# Tuning a minibinder against SepF

The target is cell division protein SepF from unclassified Candidatus Altiarchaeales.

Target sequence: MVWKKLIGKAEEEEEEEEIDIEAYLSELDIREGKIIEREDIVYVKAIDISGEDNLEEVKAELNKNNIVVANVKNILSDKLILREIVDKLKNMCAEIGGDLGRISEYKILVVPSGMRIVHRA

Starting binder: MEERRRVREFKLVATDEEGDEYVLNVRAEKTDEPDVVDVKFTVSRNGGEPEEFFLKLRFPDMSEEEALDVIYALARLILASYMAEQREERR

This is the structural model for those sequences.
Amino acid sequence: MVWKKLIGKAEEEEEEEEIDIEAYLSELDIREGKIIEREDIVYVKAIDISGEDNLEEVKAELNKNNIVVANVKNILSDKLILREIVDKLKNMCAEIGGDLGRISEYKILVVPSGMRIVHRA
Amino acid sequence: MEERRRVREFKLVATDEEGDEYVLNVRAEKTDEPDVVDVKFTVSRNGGEPEEFFLKLRFPDMSEEEALDVIYALARLILASYMAEQREERR
Repeated sequence: MVWKKLIGKAEEEEEEEEIDIEAYLSELDIREGKIIEREDIVYVKAIDISGEDNLEEVKAELNKNNIVVANVKNILSDKLILREIVDKLKNMCAEIGGDLGRISEYKILVVPSGMRIVHRA
Repeated sequence: MEERRRVREFKLVATDEEGDEYVLNVRAEKTDEPDVVDVKFTVSRNGGEPEEFFLKLRFPDMSEEEALDVIYALARLILASYMAEQREERR
């Protein structure tokens, strides 16, 4: 984050948080060459899931290194279809090294490979 | 007055079966582009040396509330992954 940098002046504004000297200096050291421009913007795309055609959309976004919010509201009433869809999403993630997690009752977060930062390197 | 730097911060804390405490701090800051957010995740075990992760996310067609829900869910995934890796101790 270059926040401390843009804070580099700002840190006196009234931000209170760790404008403290040690935190500030530590952030500066980190910026000296370790933190780089974040050139790659990751999109978070919402896709309504009604059937298998939508799963291909999800896979396409994950292959682009984007994050998907899979909305399964339209299939909540059919538990067999819902289970099948969720299982396919899990298999898709396992195949590419991604992951998934629940956002809410009908929204599932699906992340591409590399979002499990602890995996790589 | 502060107009809101449009920064949102939160923390997740978890403890595993061996009593290790994991802390993940999340800072989400809006950029000059209204649907783009810079997110910093800082995670540590037992107050040890933290690891930092940075993402620049674009949320097309989502409200601020929806974007925050996504960031929170993402934070939970990151914390769970970190805990699993730390318990392995092998790489």

All structures here are computer models, and all effects on binding are predicted from them rather than measured.

## Step 1: R58Y and A73G

The binder's R58 forms backbone hydrogen bonds with target V42 and V44 and rests against Y43. Its helical A73 nestles against target I103 and L109. The variant comes out behind the starting design in the prediction. The binder shifts, with Y58 keeping those contacts and G73 nearly losing its own, so the missing methyl group may contribute.

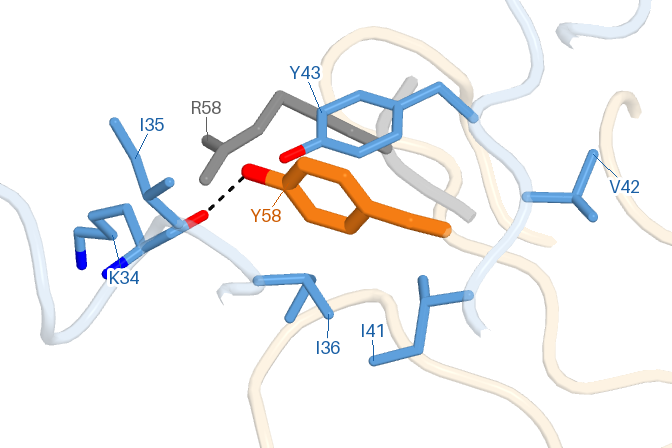
R58Y beside target I41, V42 and Y43, with the old side chain gray, the new one orange and target residues blue. Dashes in these pictures mark polar contacts in a single prediction; the text counts only contacts that most of the models share.

## Step 2: E2S and M62W

Both mutations lie in binder loops: E2 has no lasting partner, while M62 touches target V44, A46 and V69. The result is far inferior by the score. W62 keeps these neighbors and hydrogen-bonds to the V44 backbone, but binder L57 loses V44. The bulky indole may displace the binder.

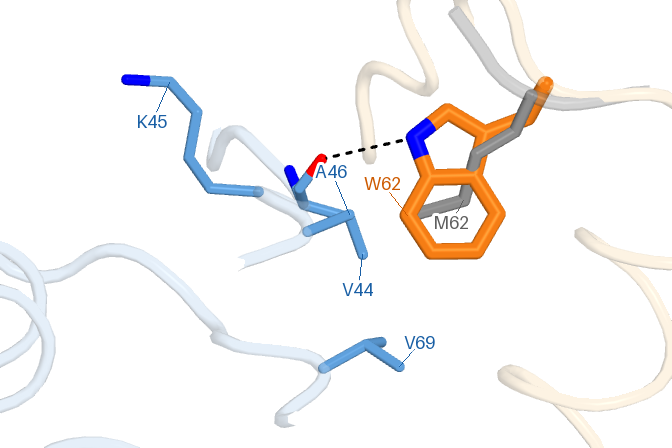
M62W among target V44, A46 and V69, with the old binder superimposed on the new pose.

## Step 3: E2S and A73S

Serine replaces the binder's unengaged E2 and its A73, which meets target I103 and L109. The prediction puts this pair far behind, with no reliable placement on the target. A hydroxyl may suit that hydrophobic patch poorly, though E2S could also contribute.

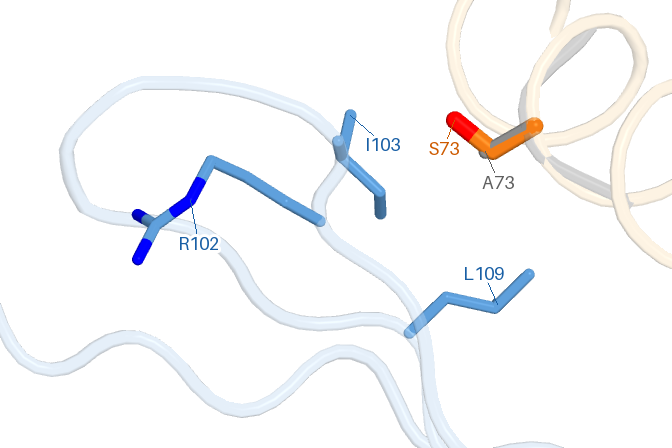
A73S overlaid on the earlier pose, near target R102, I103 and L109.

## Step 4: F54W and M62R

Binder strand residue F54 lies against target I35, and M62 covers target V44, A46 and V69. By the score, the variant is greatly inferior. Its docking is uncertain; placing a charge among nonpolar side chains is one possible cause.

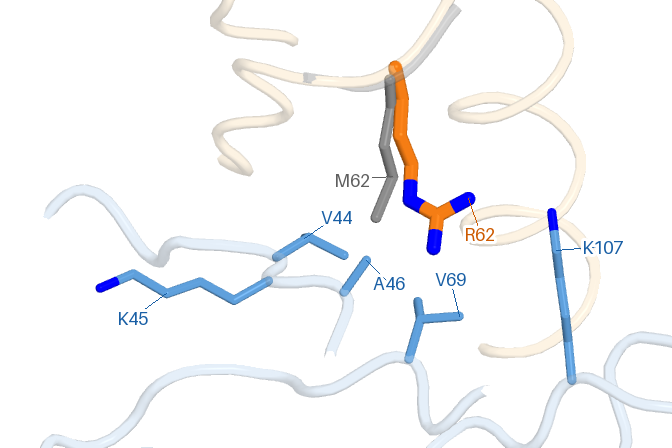
M62R overlaid on the earlier pose, near target V44, A46 and V69.

## Step 5: R58K and S81N

Binder R58 pairs with the target strand from V42 to V44, while helical S81 only grazes target R116 and V118. This design comes out ahead in the prediction and becomes the running best, carrying both mutations forward. The binder repositions, K58 preserves arginine's contacts, and N81 brushes target D99. These contacts do not clearly explain the gain.

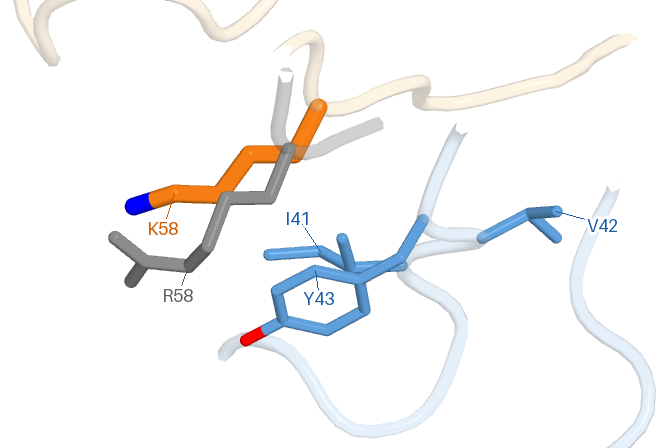
R58K beside target I41, V42 and Y43.

## Step 6: E33Q and F59Q

In the binder's loops, E33 skims target R38 and I41, and F59 leans on target V44. The variant falls far behind the running best in the prediction, and its position is unresolved. Losing either a hydrophobic ring or a negative charge near R38 could be responsible.

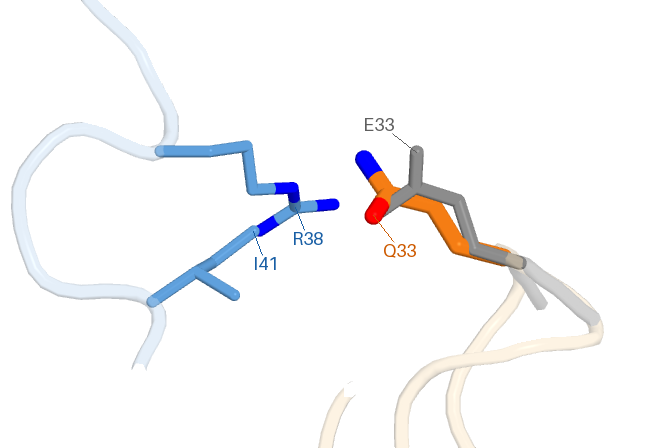
E33Q overlaid on the earlier pose, near target R38 and I41.

## Step 7: L57H and A73L

Binder L57 sits against target V42 and V44, and A73 against target I103 and L109. The pair proves far inferior by the score. No dependable complex emerges: histidine may be too polar for the valines, or leucine too large for alanine's space.

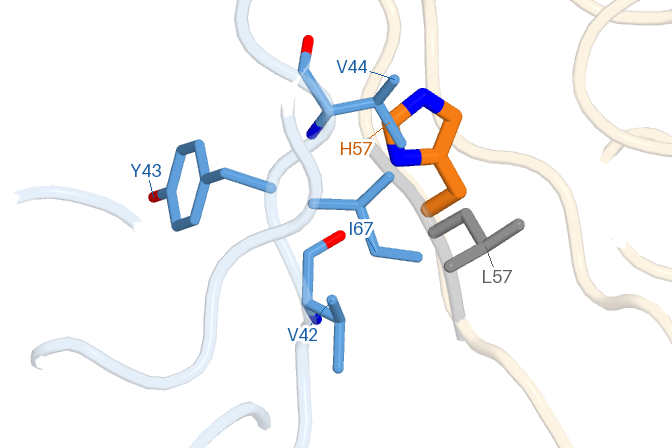
L57H overlaid on the earlier pose, near target V42, V44 and I67.

## Step 8: F54V and K56N

In the running best, F54 shares a backbone hydrogen bond with target V118 and touches R120. Binder K56 bonds likewise to target V42 and touches I41. The mutant comes out behind in the prediction. N56 retains its contacts, but V54 only skims target V118 and H119, and binder L55 loses target I117. A looser hold on this target loop may be the cause.

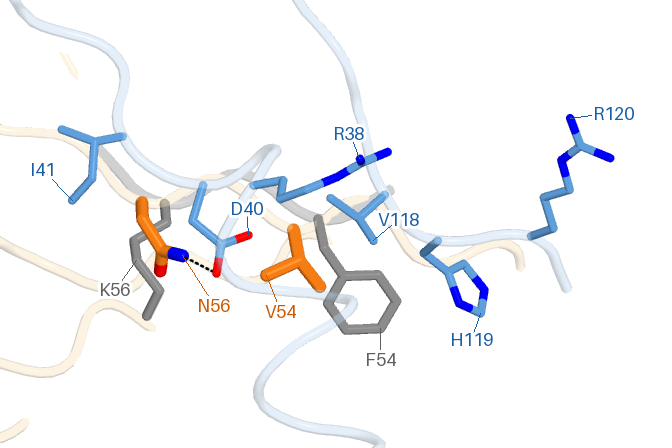
K56N and F54V with target I41, V118, H119 and R120.

## Step 9: F59P and L77R

Binder F59 contacts target V44, while helical L77 covers target L100 and V111. By the score this design is far inferior, and it lacks a trustworthy pose. Proline may distort the loop, or arginine may bury a charge.

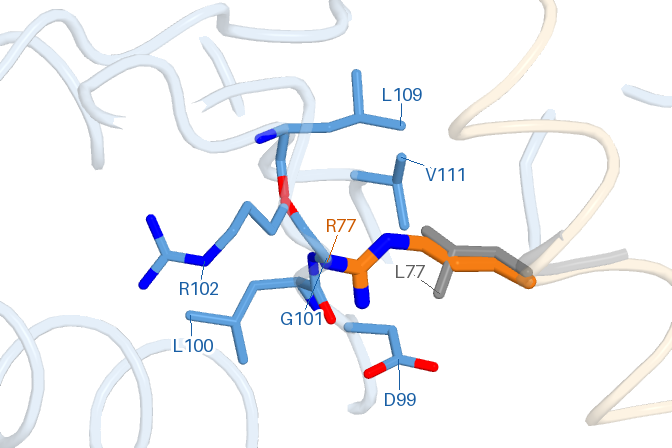
L77R overlaid on the earlier pose, near target L100, L109 and V111.

## Step 10: F53L and K56N

On the binder strand, F53 meets target I117 and H119, and K56 meets target I41 and V42. The prediction places the variant behind. N56 again keeps its partners, whereas L53 merely brushes target M115 and binder L55 loses target I117. Reduced loop contact may matter, but so may K56N, which is shared with step 8.

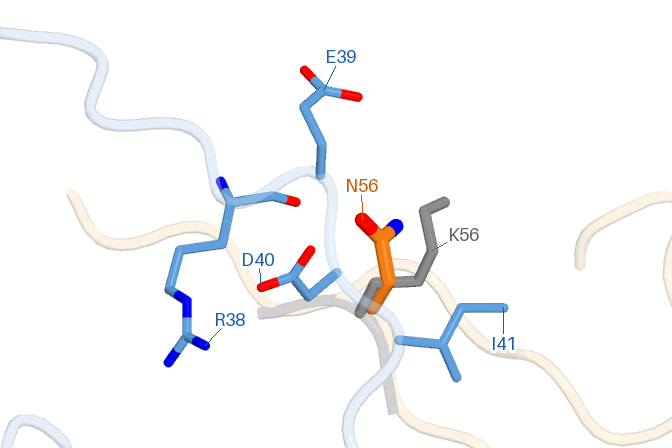
K56N near target R38, D40 and I41, with the old binder superimposed on the new pose.

## Step 11: A73G and L74V

Two binder helix residues shrink: A73, against target I103 and L109, and L74, against target L109 and M115. The outcome is markedly inferior by the score. In the shifted complex G73 hardly reaches its partners, and V74 only grazes target I67 and L109. Thinner packing is a plausible cause, and both replacements also favor helices less.

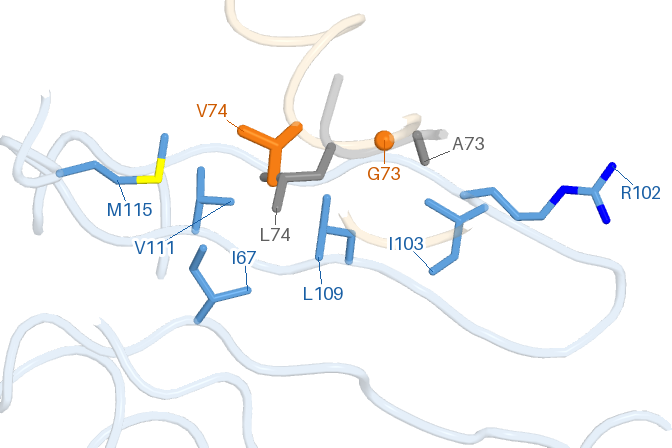
L74V and A73G facing target I67, I103, L109 and M115.

## Step 12: F54I and L57Y

Binder F54 adjoins target V118 and R120, and L57 rests on target V42 and V44. This combination lands far behind in the prediction. With no reliable structure, crowding of the valines by tyrosine remains a conjecture.

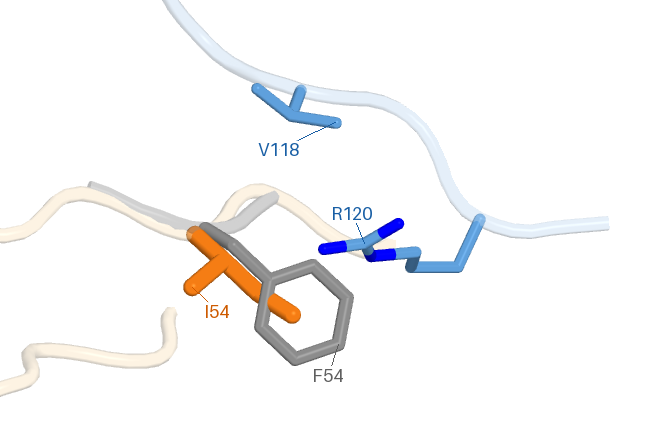
F54I overlaid on the earlier pose, near target V118 and R120.

## Step 13: L57W and P60Y

Binder L57 fits against target V42 and V44, the latter of which loop residue P60 scarcely reaches. The variant is far inferior by the score and cannot be placed with confidence. Tryptophan may overfill leucine's space, although removing proline could also loosen the loop.

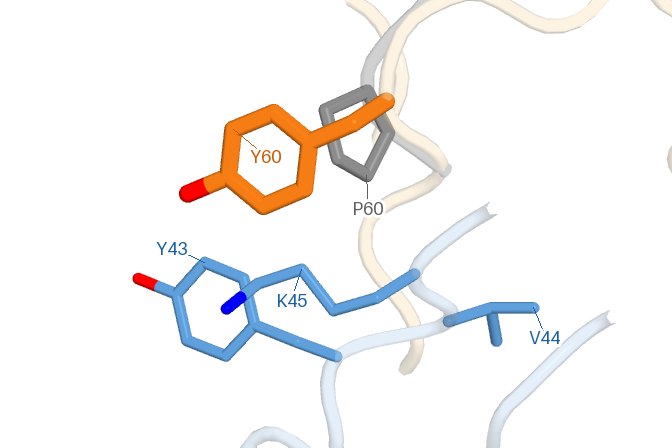
P60Y overlaid on the earlier pose, near target Y43, V44 and K45.

## Step 14: F54Y and L77E

Binder F54 engages target V118 and R120, while L77 lies over target L100 and V111. The pair comes out behind in the prediction. Y54 keeps R120 but loses the backbone bond; binder L74 gains target I67, and L55 loses target I117. E77 trades hydrophobic packing for a position near target D99, where the like charges probably repel.

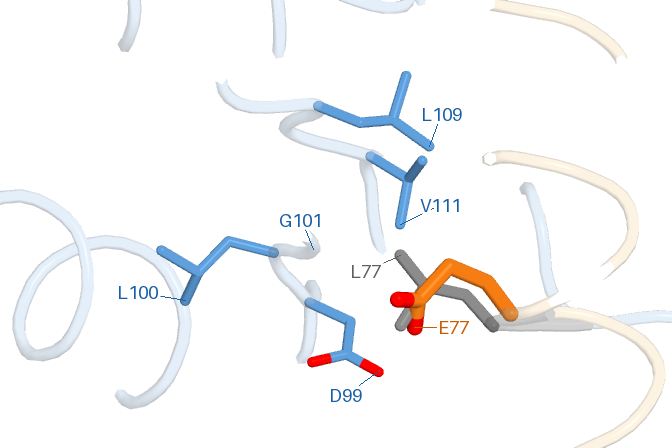
L77E beside target D99, L100 and V111.

## Step 15: F54Y and K58I

Both binder residues make backbone hydrogen bonds, F54 with target V118 and K58 with target V42 and V44. Their side chains touch target R120 and Y43, respectively. The design is greatly inferior by the score. No convincing arrangement results, so contacts cannot explain the drop.

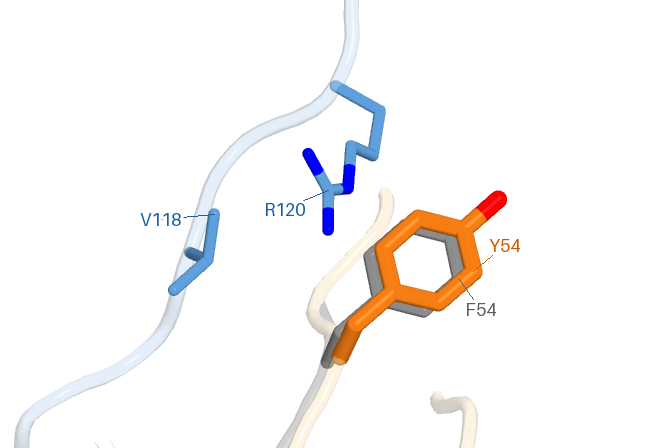
F54Y overlaid on the earlier pose, near target V118 and R120.

## Step 16: F59Y and V70R

The binder's F59 and helical V70 converge on target V44. In the prediction, the variant trails far behind and has no settled pose. An added hydroxyl or a long charged side chain may disrupt this hydrophobic cluster.

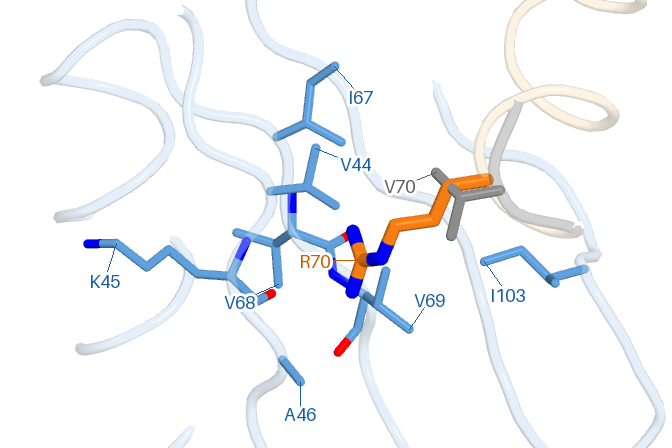
V70R overlaid on the earlier pose, near target V44, I67 and V69.

## Step 17: T42L and F53K

Binder T42 makes no lasting target contact, while F53, on the next strand, touches target I117 and H119. The variant is superior by the score, and both mutations pass into the running best. K53 hydrogen-bonds to the backbone of target G114 and lies along M115, R116 and I117. As the pose adjusts, binder V43 and I78 replace L55 against target I117, and binder E85 forms a salt bridge with target R116. Lysine's flexible stem and polar tip plausibly suit this loop, though T42L may help indirectly.

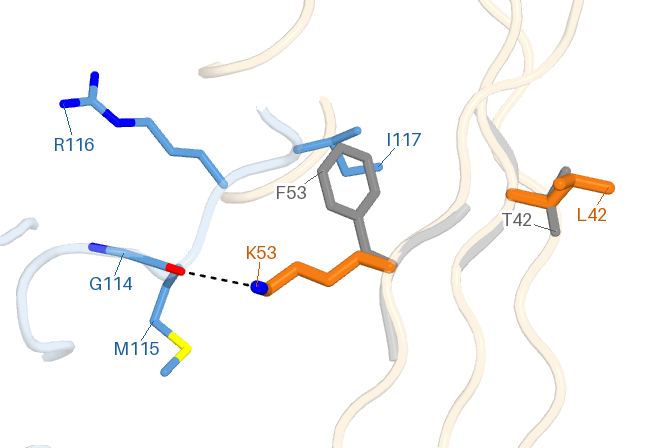
F53K and T42L with target G114 through I117, with the old binder superimposed on the new pose.

## Step 18: M1S and A73G

The binder's terminal M1 has no steady partner, and A73 still meets target I103 and L109. The prediction is about level, so the running best stays. G73 makes only faint contact, binder L74 and L77 lose target L109, and the E85 salt bridge disappears. Why these losses cost so little is unclear, but the result cautions against blaming glycine alone in steps 1 and 11.

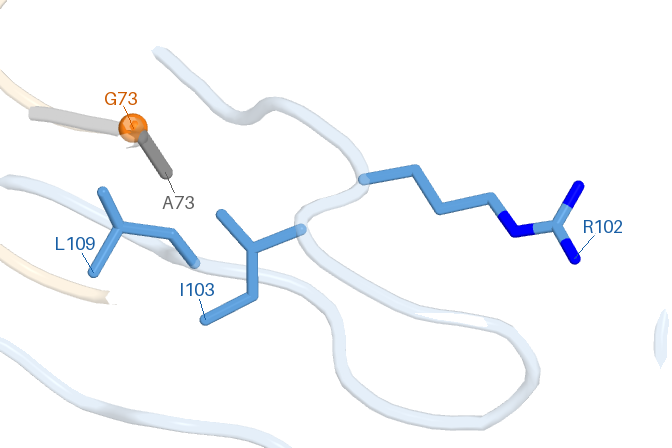
A73G beside target R102, I103 and L109.

## The final design and what SepF asks of a binder

The overall best carries T42L, F53K, R58K and S81N. It is far superior to the start by the score, and its interface is modelled with confidence.

Final binder: MEERRRVREFKLVATDEEGDEYVLNVRAEKTDEPDVVDVKFLVSRNGGEPEEKFLKLKFPDMSEEEALDVIYALARLILANYMAEQREERR

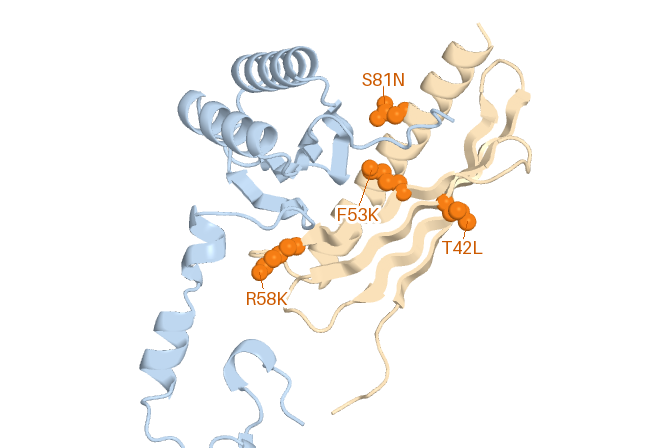
The final complex, with the target pale blue, the binder pale orange and side chains that differ from the start as orange spheres.

The predictions favor a binder strand whose K56 and K58 pair through their backbones with target V42 and V44. Beside it, nonpolar binder residues L57, F59, M62 and V70 surround target V44. The helix presents a small side chain at 73 and leucines at 74 and 77 to the target patch of L100, I103, L109 and V111.

At the rim, the favored design keeps F54 and lays K53 along the target's G114 to I117 loop, supported by binder V43 and I78. Its acidic E33 and E85 meet target R38 and R116.

The predictions disfavor charged, polar or oversized residues in the hydrophobic center, and an acid near target D99. Because every mutation comes with a partner, these preferences at single positions remain inferences.